# Recognition of an addiction module antidote protein by a nanobody

The starting design was a 122-residue nanobody directed at an addiction module antidote protein from Nitrobacteraceae.

Target sequence: MTKIKQHDAAEYLDSPETIAAYITKALESGDPSLIAMAIGVAARAKGIGEVAEKVGLSRENLYLSLGGEAKPEFSTILKVLQAVEIGLIARPAQNQAASKGEADGLVETVDLLRPHIDSR

Starting nanobody: QVQLQESGGGLVQAGGSLRLSCAAAGRTPTFPARGWFRQAPGKEREFVGTMEGVMDSTYYADSVKGRFIISRDNAKNTVYLQMNSLKPEDTAVYYCAALNLMYPRGGIFKYWGQGTQVTVSS

Here is the predicted structure of the unmutated complex.
């Protein structure tokens, strides 16, 4: 079998938890276009028609907004995230050794919210 | 306009190593996957390997598994193919390709580079 199914991440985004992990990884890149594309992959995994309806865009316009060449409004991004059942939580940026960010026990609350993410 | 530019090809003796680069011009991050294909003279284009752009998951053809490694430098928007333990049968033009979400019916890899020649002498 020569099909390349493993490279289509949308096939593996079958739960809010896997979608959250995917988008979190994209956010760590700091690349706005990659982030938009990752959100687009999540929308495809959820169902592009369902997401487009919830966001109030045609399927075509949703593809264009998240295709990486457009600069979608942040309100559009928030609506898509809601449609794929993803909430946003802010935490301090962490681009150094993880031990510094957890010294004061502040990290314990975040661990309860994201049990499958160990990088806190 | 997405432009992919391969580089790093050349002549190498069997058993040697070579590293190919695939840079995306214009910094267009519209594709979640970038992959490598190759075509030897008189043969059909053959899948070599791919890397998903967010999770960095990789998948390789059996013929290169364990010898070729795909990696990425996000700062340069560049994907690499490290080719080790090269064999004469690896001689081919190597192409970089990318998947674009805007064209879901256009197949897995929509955009292609022009190719770079790799020649492995015995």
């Amino acid at each position: 079998m020569t099909k390349i199914k493993q490279h289509d991440a949308a096939e593996y985004l079958d739960s809010p938890e896997t979608i959250a992990a995917y988008i979190t990884k994209a956010l760590e890149s700091g690349d706005p276009s990659l982030i938009a594309m990752a959100i687009g992959v999540a929308a495809r995994a959820k169902g592009i028609g369902e997401v487009a309806e919830k966001v109030g865009l045609s399927r075509e316009n949703l593809y264009l907004s998240l295709g990486g060449e457009a600069k979608p409004e942040f309100s559009t991004i928030l609506k898509v995230l809601q449609a794929v059942e993803i909430g946003l939580i802010a935490r301090p940026a962490q681009n150094q050794a993880a031990s510094k960010g957890e010294a004061d026990g502040l990290v314990e609350t975040v661990d309860l919210l994201r049990p499958h993410i160990d990088s806190r | 306009q997405v432009q992919l530019q391969e580089s790093g090809g050349g002549l190498v003796q069997a058993g040697g190593s070579l590293r190919l680069s695939c840079a995306a011009a214009g910094r267009t991050p519209t594709f979640p996957a970038r992959g490598w294909f190759r075509q030897a003279p008189g043969k059909e284009r053959e899948f070599v390997g791919t890397m998903e752009g967010v999770m960095d998951s990789t998948y390789y053809a059996d013929s290169v598994k364990g010898r070729f490694i795909i990696s990425r430098d996000n700062a340069k928007n560049t994907v690499y193919l490290q080719m080790n333990s090269l064999k004469p049968e690896d001689t081919a033009v190597y192409y970089c390709a990318a998947l674009n979400l805007m064209y879901p019916r256009g197949g897995i890899f929509k955009y292609w580079g022009q190719g770079t020649q790799v020649t492995v002498s015995s």

All structures and binding effects described here were inferred by computation, not observed. Numbering is sequential along each chain and follows no antibody scheme.

The nanobody's CDR2 lay against the target's Tyr22, which Glu52 hydrogen-bonded and Val54 and Met55 flanked. Pro32 in CDR1 and Leu101 in CDR3 met the target helix bearing Val41. Framework Phe47 and CDR3 Phe109 rested on Ile4, near the target's N-terminus. Each round mutated the incumbent, the best design up to that point.

1. P104A and R105E, in CDR3, were predicted to strengthen binding greatly, and both were kept. Neither original residue had a stable contact, while both replacements grazed target Asp8 and Arg44, and Glu105 also Lys5. The nanobody shifted, its Thr50 gaining a hydrogen bond to target His7 and its Leu101 reaching target Tyr63. Removing proline may have freed the loop, and glutamate may have suited the nearby basic residues better than arginine, but the effects were not separated.

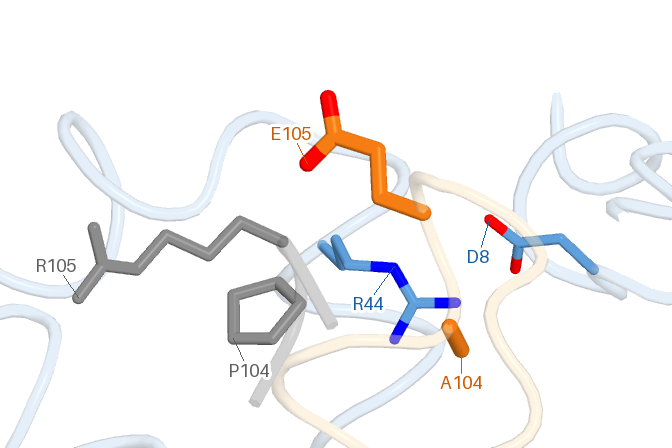
R105E and P104A near target Asp8 and Arg44, with the old binder superposed on the new pose, old side chains gray, new ones orange and target residues blue. These views use one predicted model apiece and draw its polar contacts as dashes; the text goes by what most predictions agree on, which may be fewer bonds.

2. Y59E in CDR2 and L99I in CDR3 left predicted binding about the same, and the incumbent stood. Position 59 exchanged target His7 for Gln6, and position 99 lost its faint contact with His7. In a shifted pose, the nanobody lost the Thr50 hydrogen bond but formed others to target Arg44 and the Gly67 backbone, perhaps in compensation.

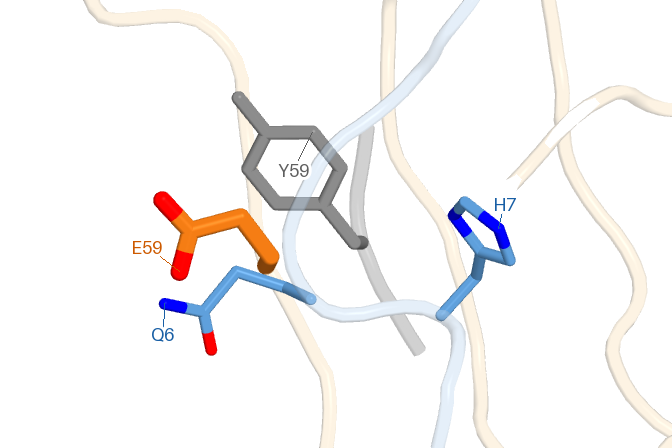
Y59E beside target Gln6 and His7.

3. A104P and G107A were predicted to weaken binding and were dropped. The restored proline met target Tyr63, but Ala107 lacked the backbone hydrogen bond that Gly107 had made with target Ile4. The pose moved, separating nanobody Thr30, Thr50 and Leu101 from target Ser33, His7 and Gly40, respectively. Both mutations restrict the backbone, so either could have disfavored the loop's bound shape.

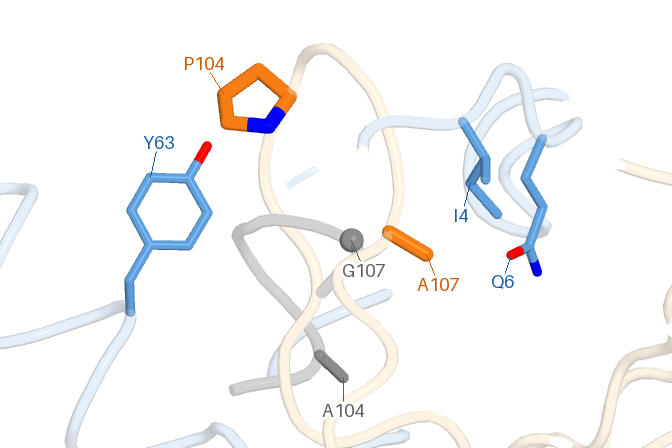
G107A and A104P with target Ile4, Gln6 and Tyr63, the old binder superposed on the new pose.

4. Combining Y59F, A104P and G106L weakened predicted binding, so none was retained. Phe59 preserved the packing against target His7, and Leu106, like glycine, only brushed target Lys3. Pro104 lay against target Arg44 and Tyr63, yet the pose shifted with the same losses elsewhere as in round 3. Proline was the shared mutation and thus the likeliest cause, although it was never tested alone.

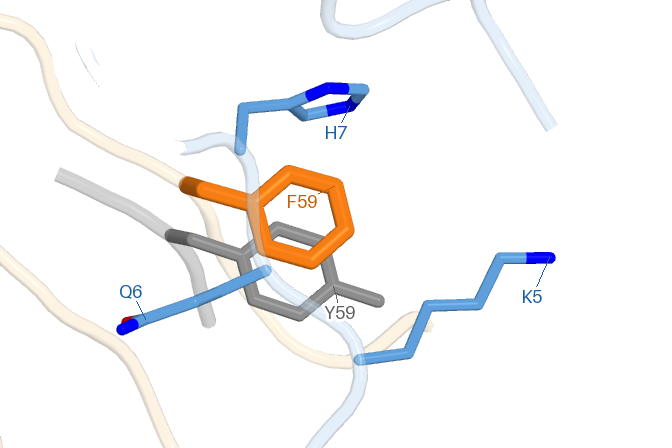
Y59F alongside target Lys5, Gln6 and His7.

5. With E52D and E105Y, binding was predicted to weaken greatly, and the incumbent remained. Glu52 had touched target Ala9 and hydrogen-bonded to Tyr22, while Glu105 had made only glancing contacts. The mutant could not be placed reliably, so its contacts were unknown. Aspartate may have been too short to reach Tyr22, or a bulky, neutral tyrosine may have fitted poorly at position 105.

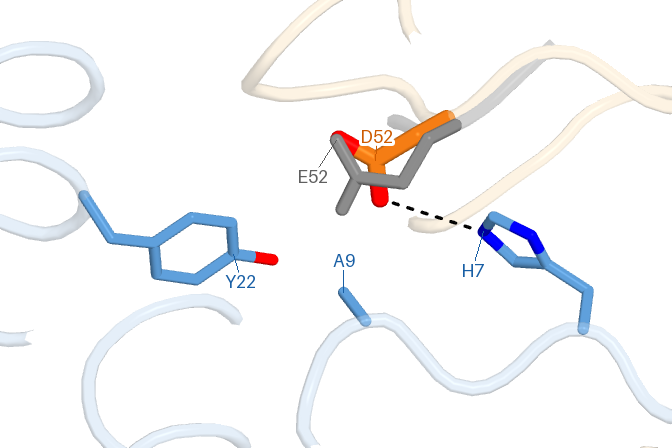
E52D with target His7, Ala9 and Tyr22.

6. T30P in CDR1 and M102R in CDR3 strengthened predicted binding and entered the incumbent. Thr30 had hydrogen-bonded to the backbone of target Ser33. Proline gave up that bond but spread its packing from Ser33 to Leu34, Met37 and Gly68. Arg102 kept methionine's contact with target Tyr63 and added a salt bridge to Glu60. Broader nonpolar contact, charge pairing or both could account for the gain.

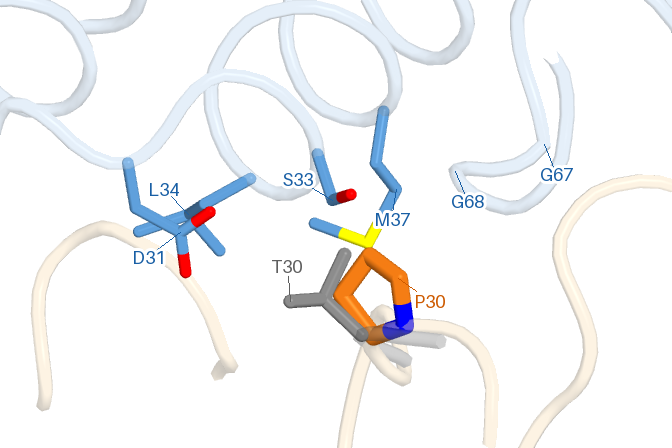
T30P among target Asp31, Ser33, Leu34, Met37, Gly67 and Gly68.

7. P32Y, A33Y and I108E were together predicted to strengthen binding greatly, and all were carried forward. Pro32 had by then rested only on target Met37. Tyr32 also reached target Ile4, Ala9 and Val41, and hydrogen-bonded to Asp8, Arg44 and the backbones of Ala9 and Ala10. Where Ala33 had skimmed target His7, Tyr33 packed against Ile4 and Asp8 and bonded to the backbones of His7 and Ala9. Glu108, replacing an unengaged isoleucine, hydrogen-bonded to target Thr2 and lay against Lys3.

Nanobody Leu99 also met target Ile4, while framework Phe37 and Phe47 left it and Thr50 lost its hydrogen bond. The loops appeared to take over the grip on the target's N-terminal stretch, whose mix of nonpolar surface and exposed backbone suits tyrosine's ring and hydroxyl. No single mutation could be credited.

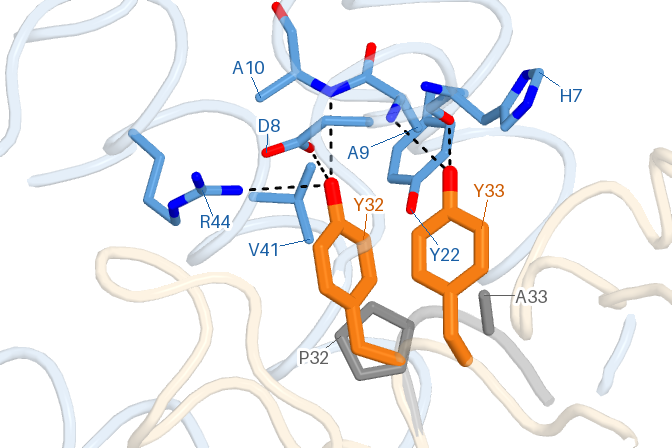
P32Y and A33Y with target His7, Asp8, Ala9, Ala10, Tyr22, Val41 and Arg44.

8. P29G, G53A and V54I made little difference to predicted binding and were not adopted. Ile54 added target Leu34 and Met37 to valine's contacts, and Ala53 just reached the same pair. However, Gly29 loosened the contact with target Glu69, and nanobody Tyr32 lost its hold on target Ile4 and Arg44. Gains and losses may have cancelled.

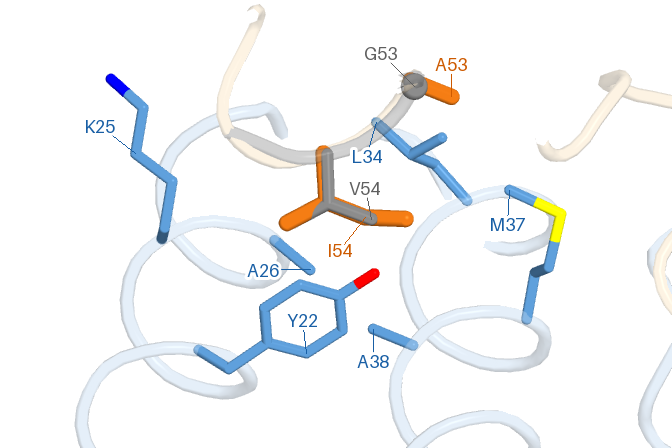
V54I and G53A facing target Tyr22, Lys25, Ala26, Leu34, Met37 and Ala38.

9. Y33L, L99A and E108I greatly weakened predicted binding and were discarded. Leu33 kept none of tyrosine's packing or hydrogen bonds, and the smaller Ala99 no longer reached target Ile4. Ile108 touched target Met1 but could not replace the side-chain bond to Thr2. Nanobody Tyr32 also parted from Ile4, suggesting a collective loosening around the target's N-terminus.

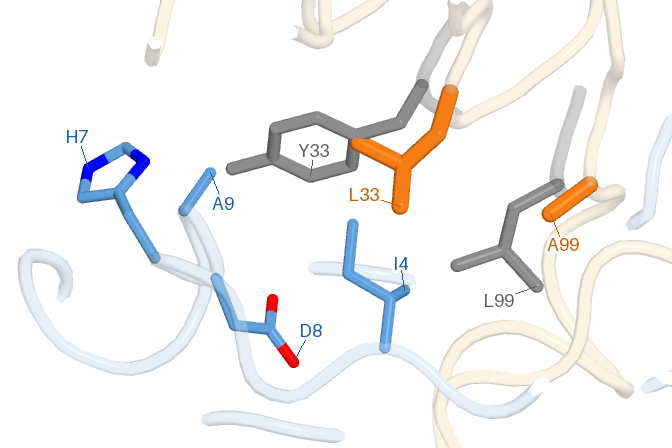
Y33L and L99A near target Ile4, His7, Asp8 and Ala9.

10. After T28S, Y103D and G106S, predicted binding was essentially unchanged, and the incumbent stayed. Positions 28 and 103 had no lasting target contact before or after, and position 106 still only brushed target Lys3. Their peripheral location probably explained the tolerance. Elsewhere, nanobody Arg102 gained contact with target Tyr63, while Tyr32 lost its bond to target Arg44.

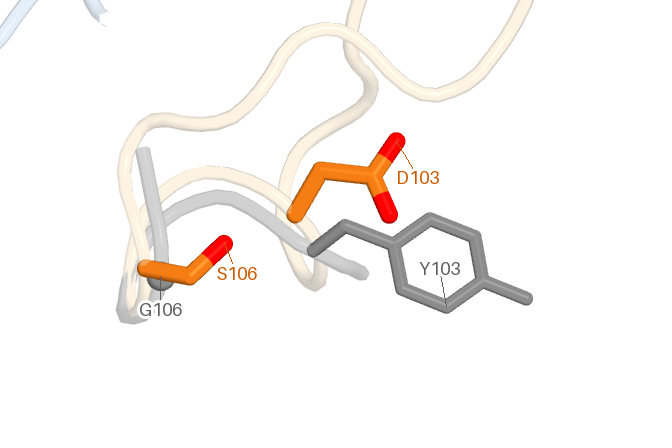
G106S and Y103D, with no target residue near enough to be drawn.

11. V54I and N100T were predicted to be roughly neutral for binding and were set aside. Isoleucine again extended to target Leu34 and Met37, while Thr100 lost asparagine's marginal contact with target Glu69. Nanobody Tyr32 again left target Ile4, possibly offsetting the extra packing.

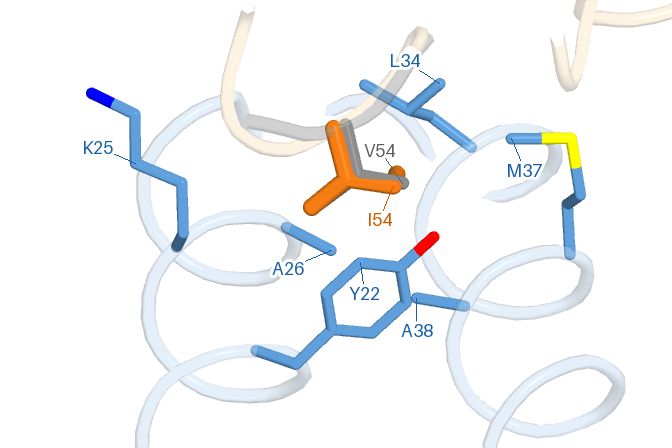
V54I against target Tyr22, Lys25, Ala26, Leu34, Met37 and Ala38.

12. T28S and M55L had no appreciable effect on predicted binding, leaving the incumbent in place. Position 28 remained off the interface. Leu55 covered target Tyr22 and Lys25 as methionine had, consistent with an exchange between nonpolar side chains of similar size.

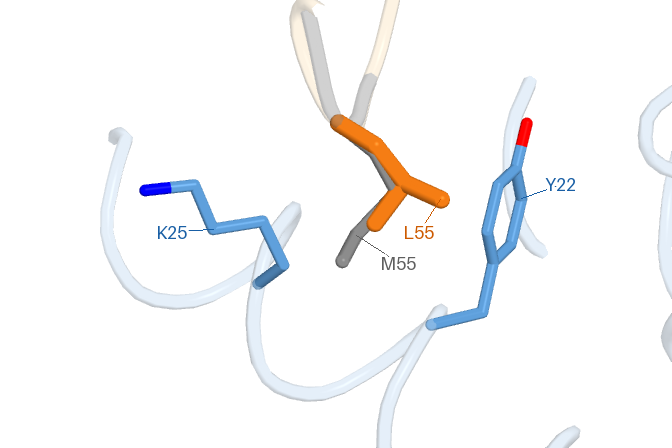
M55L beside target Tyr22 and Lys25.

13. Pairing P29K with M55L was predicted to weaken binding, and neither was kept. Leu55 again preserved methionine's contacts, so the preceding round pointed to P29K. Lys29 retained proline's contact with target Glu69, bonded to its backbone and also touched Gly68. Yet nanobody Pro30, Tyr32 and Leu101 lost target Gly68, Met37 and Leu66, respectively. Since glycine was tolerated in round 8, displacement of neighbors by the long lysine seemed likelier than a need for proline's rigidity.

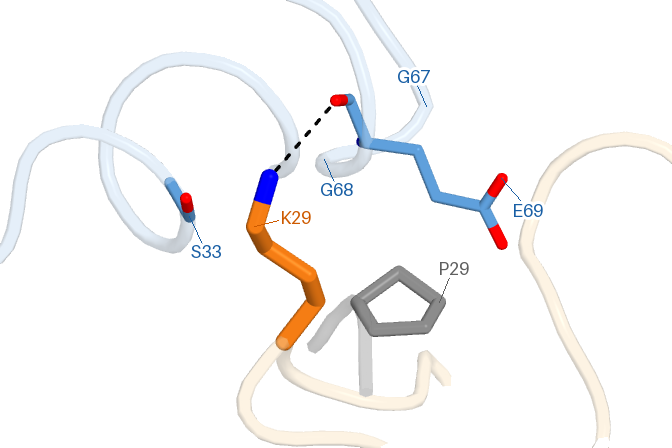
P29K near target Ser33, Gly67, Gly68 and Glu69.

14. P30T and Y32F were predicted to weaken binding greatly, and the incumbent held. Thr30 hydrogen-bonded to target Asp31 but lost Gly68. Phe32 lay on target Leu34, Met37 and Val41 with none of tyrosine's hydrogen bonds. The pose shifted, and nanobody Tyr33 came away from target Ile4 and Asp8. The missing hydroxyl was a plausible cause, though the reversion at position 30 may have contributed.

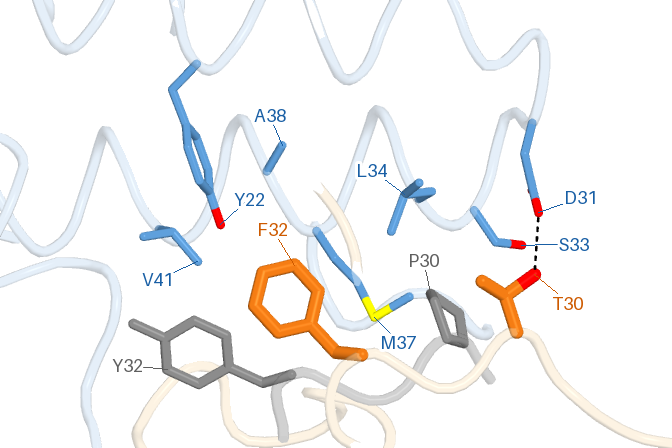
Y32F and P30T with target Tyr22, Asp31, Ser33, Leu34, Met37, Ala38 and Val41.

15. G53A, V54I and Y103D left predicted binding much as it was and were not retained. Ala53 grazed target Met37 as well as Leu34, Ile54 added packing against Met37, and position 103 stayed unengaged. Nanobody Pro30 traded target Leu34 for Gly67, and Tyr32 lost packing against target Ile4 and Ala9. Extra bulk in CDR2 again seemed merely to redistribute contacts.

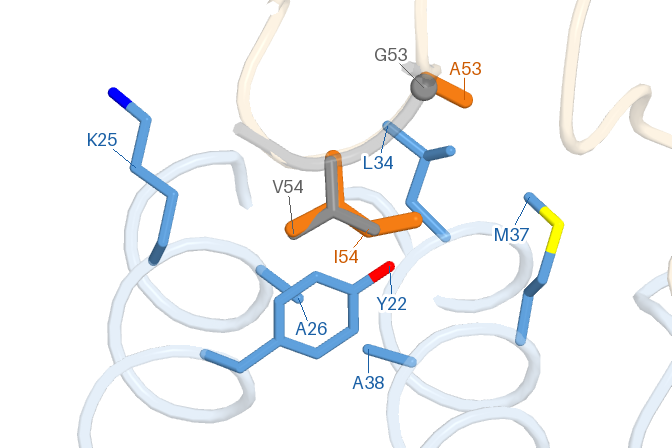
V54I and G53A beside target Tyr22, Lys25, Ala26, Leu34, Met37 and Ala38.

The best design overall came from round 7 and carried T30P, P32Y, A33Y, M102R, P104A, R105E and I108E. Its interface was modelled with confidence, and it was predicted to bind far more strongly than the starting design.

Final nanobody: QVQLQESGGGLVQAGGSLRLSCAAAGRTPPFYYRGWFRQAPGKEREFVGTMEGVMDSTYYADSVKGRFIISRDNAKNTVYLQMNSLKPEDTAVYYCAALNLRYAEGGEFKYWGQGTQVTVSS

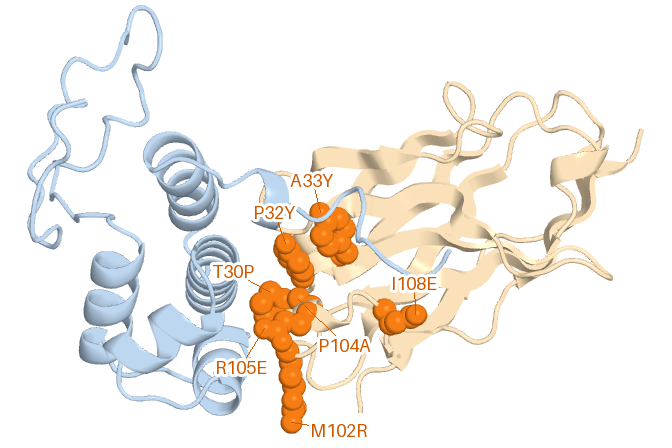
The whole final complex, with the target pale blue, the nanobody pale orange and side chains that differ from the start shown as orange spheres.

The predictions favored a binder that held the target's N-terminal stretch and adjoining helices together. In CDR1, this meant a compact proline at 30 and tyrosines at 32 and 33, combining packing with hydrogen bonds. In CDR2, it meant Glu52 bonded to target Tyr22, beside moderately sized nonpolar residues at 54 and 55. In CDR3, Leu101 spanned target helices, nonpolar Leu99 and Phe109 covered target Ile4, and the backbones of Gly107 and Phe109 paired with target Ile4 and Thr2. Alanine was preferred at 104, and glutamates at 105 and 108 bonded to target Tyr63 and Thr2. Arg102 supplied a salt bridge, ultimately to target Glu69.

The changes to avoid, each seen only in combination, were proline at 104, alanine at 107, lysine at 29, a shortened side chain at 52 or 99, and loss of either CDR1 tyrosine or either CDR3 glutamate. Added bulk at 53 and 54 brought no predicted benefit.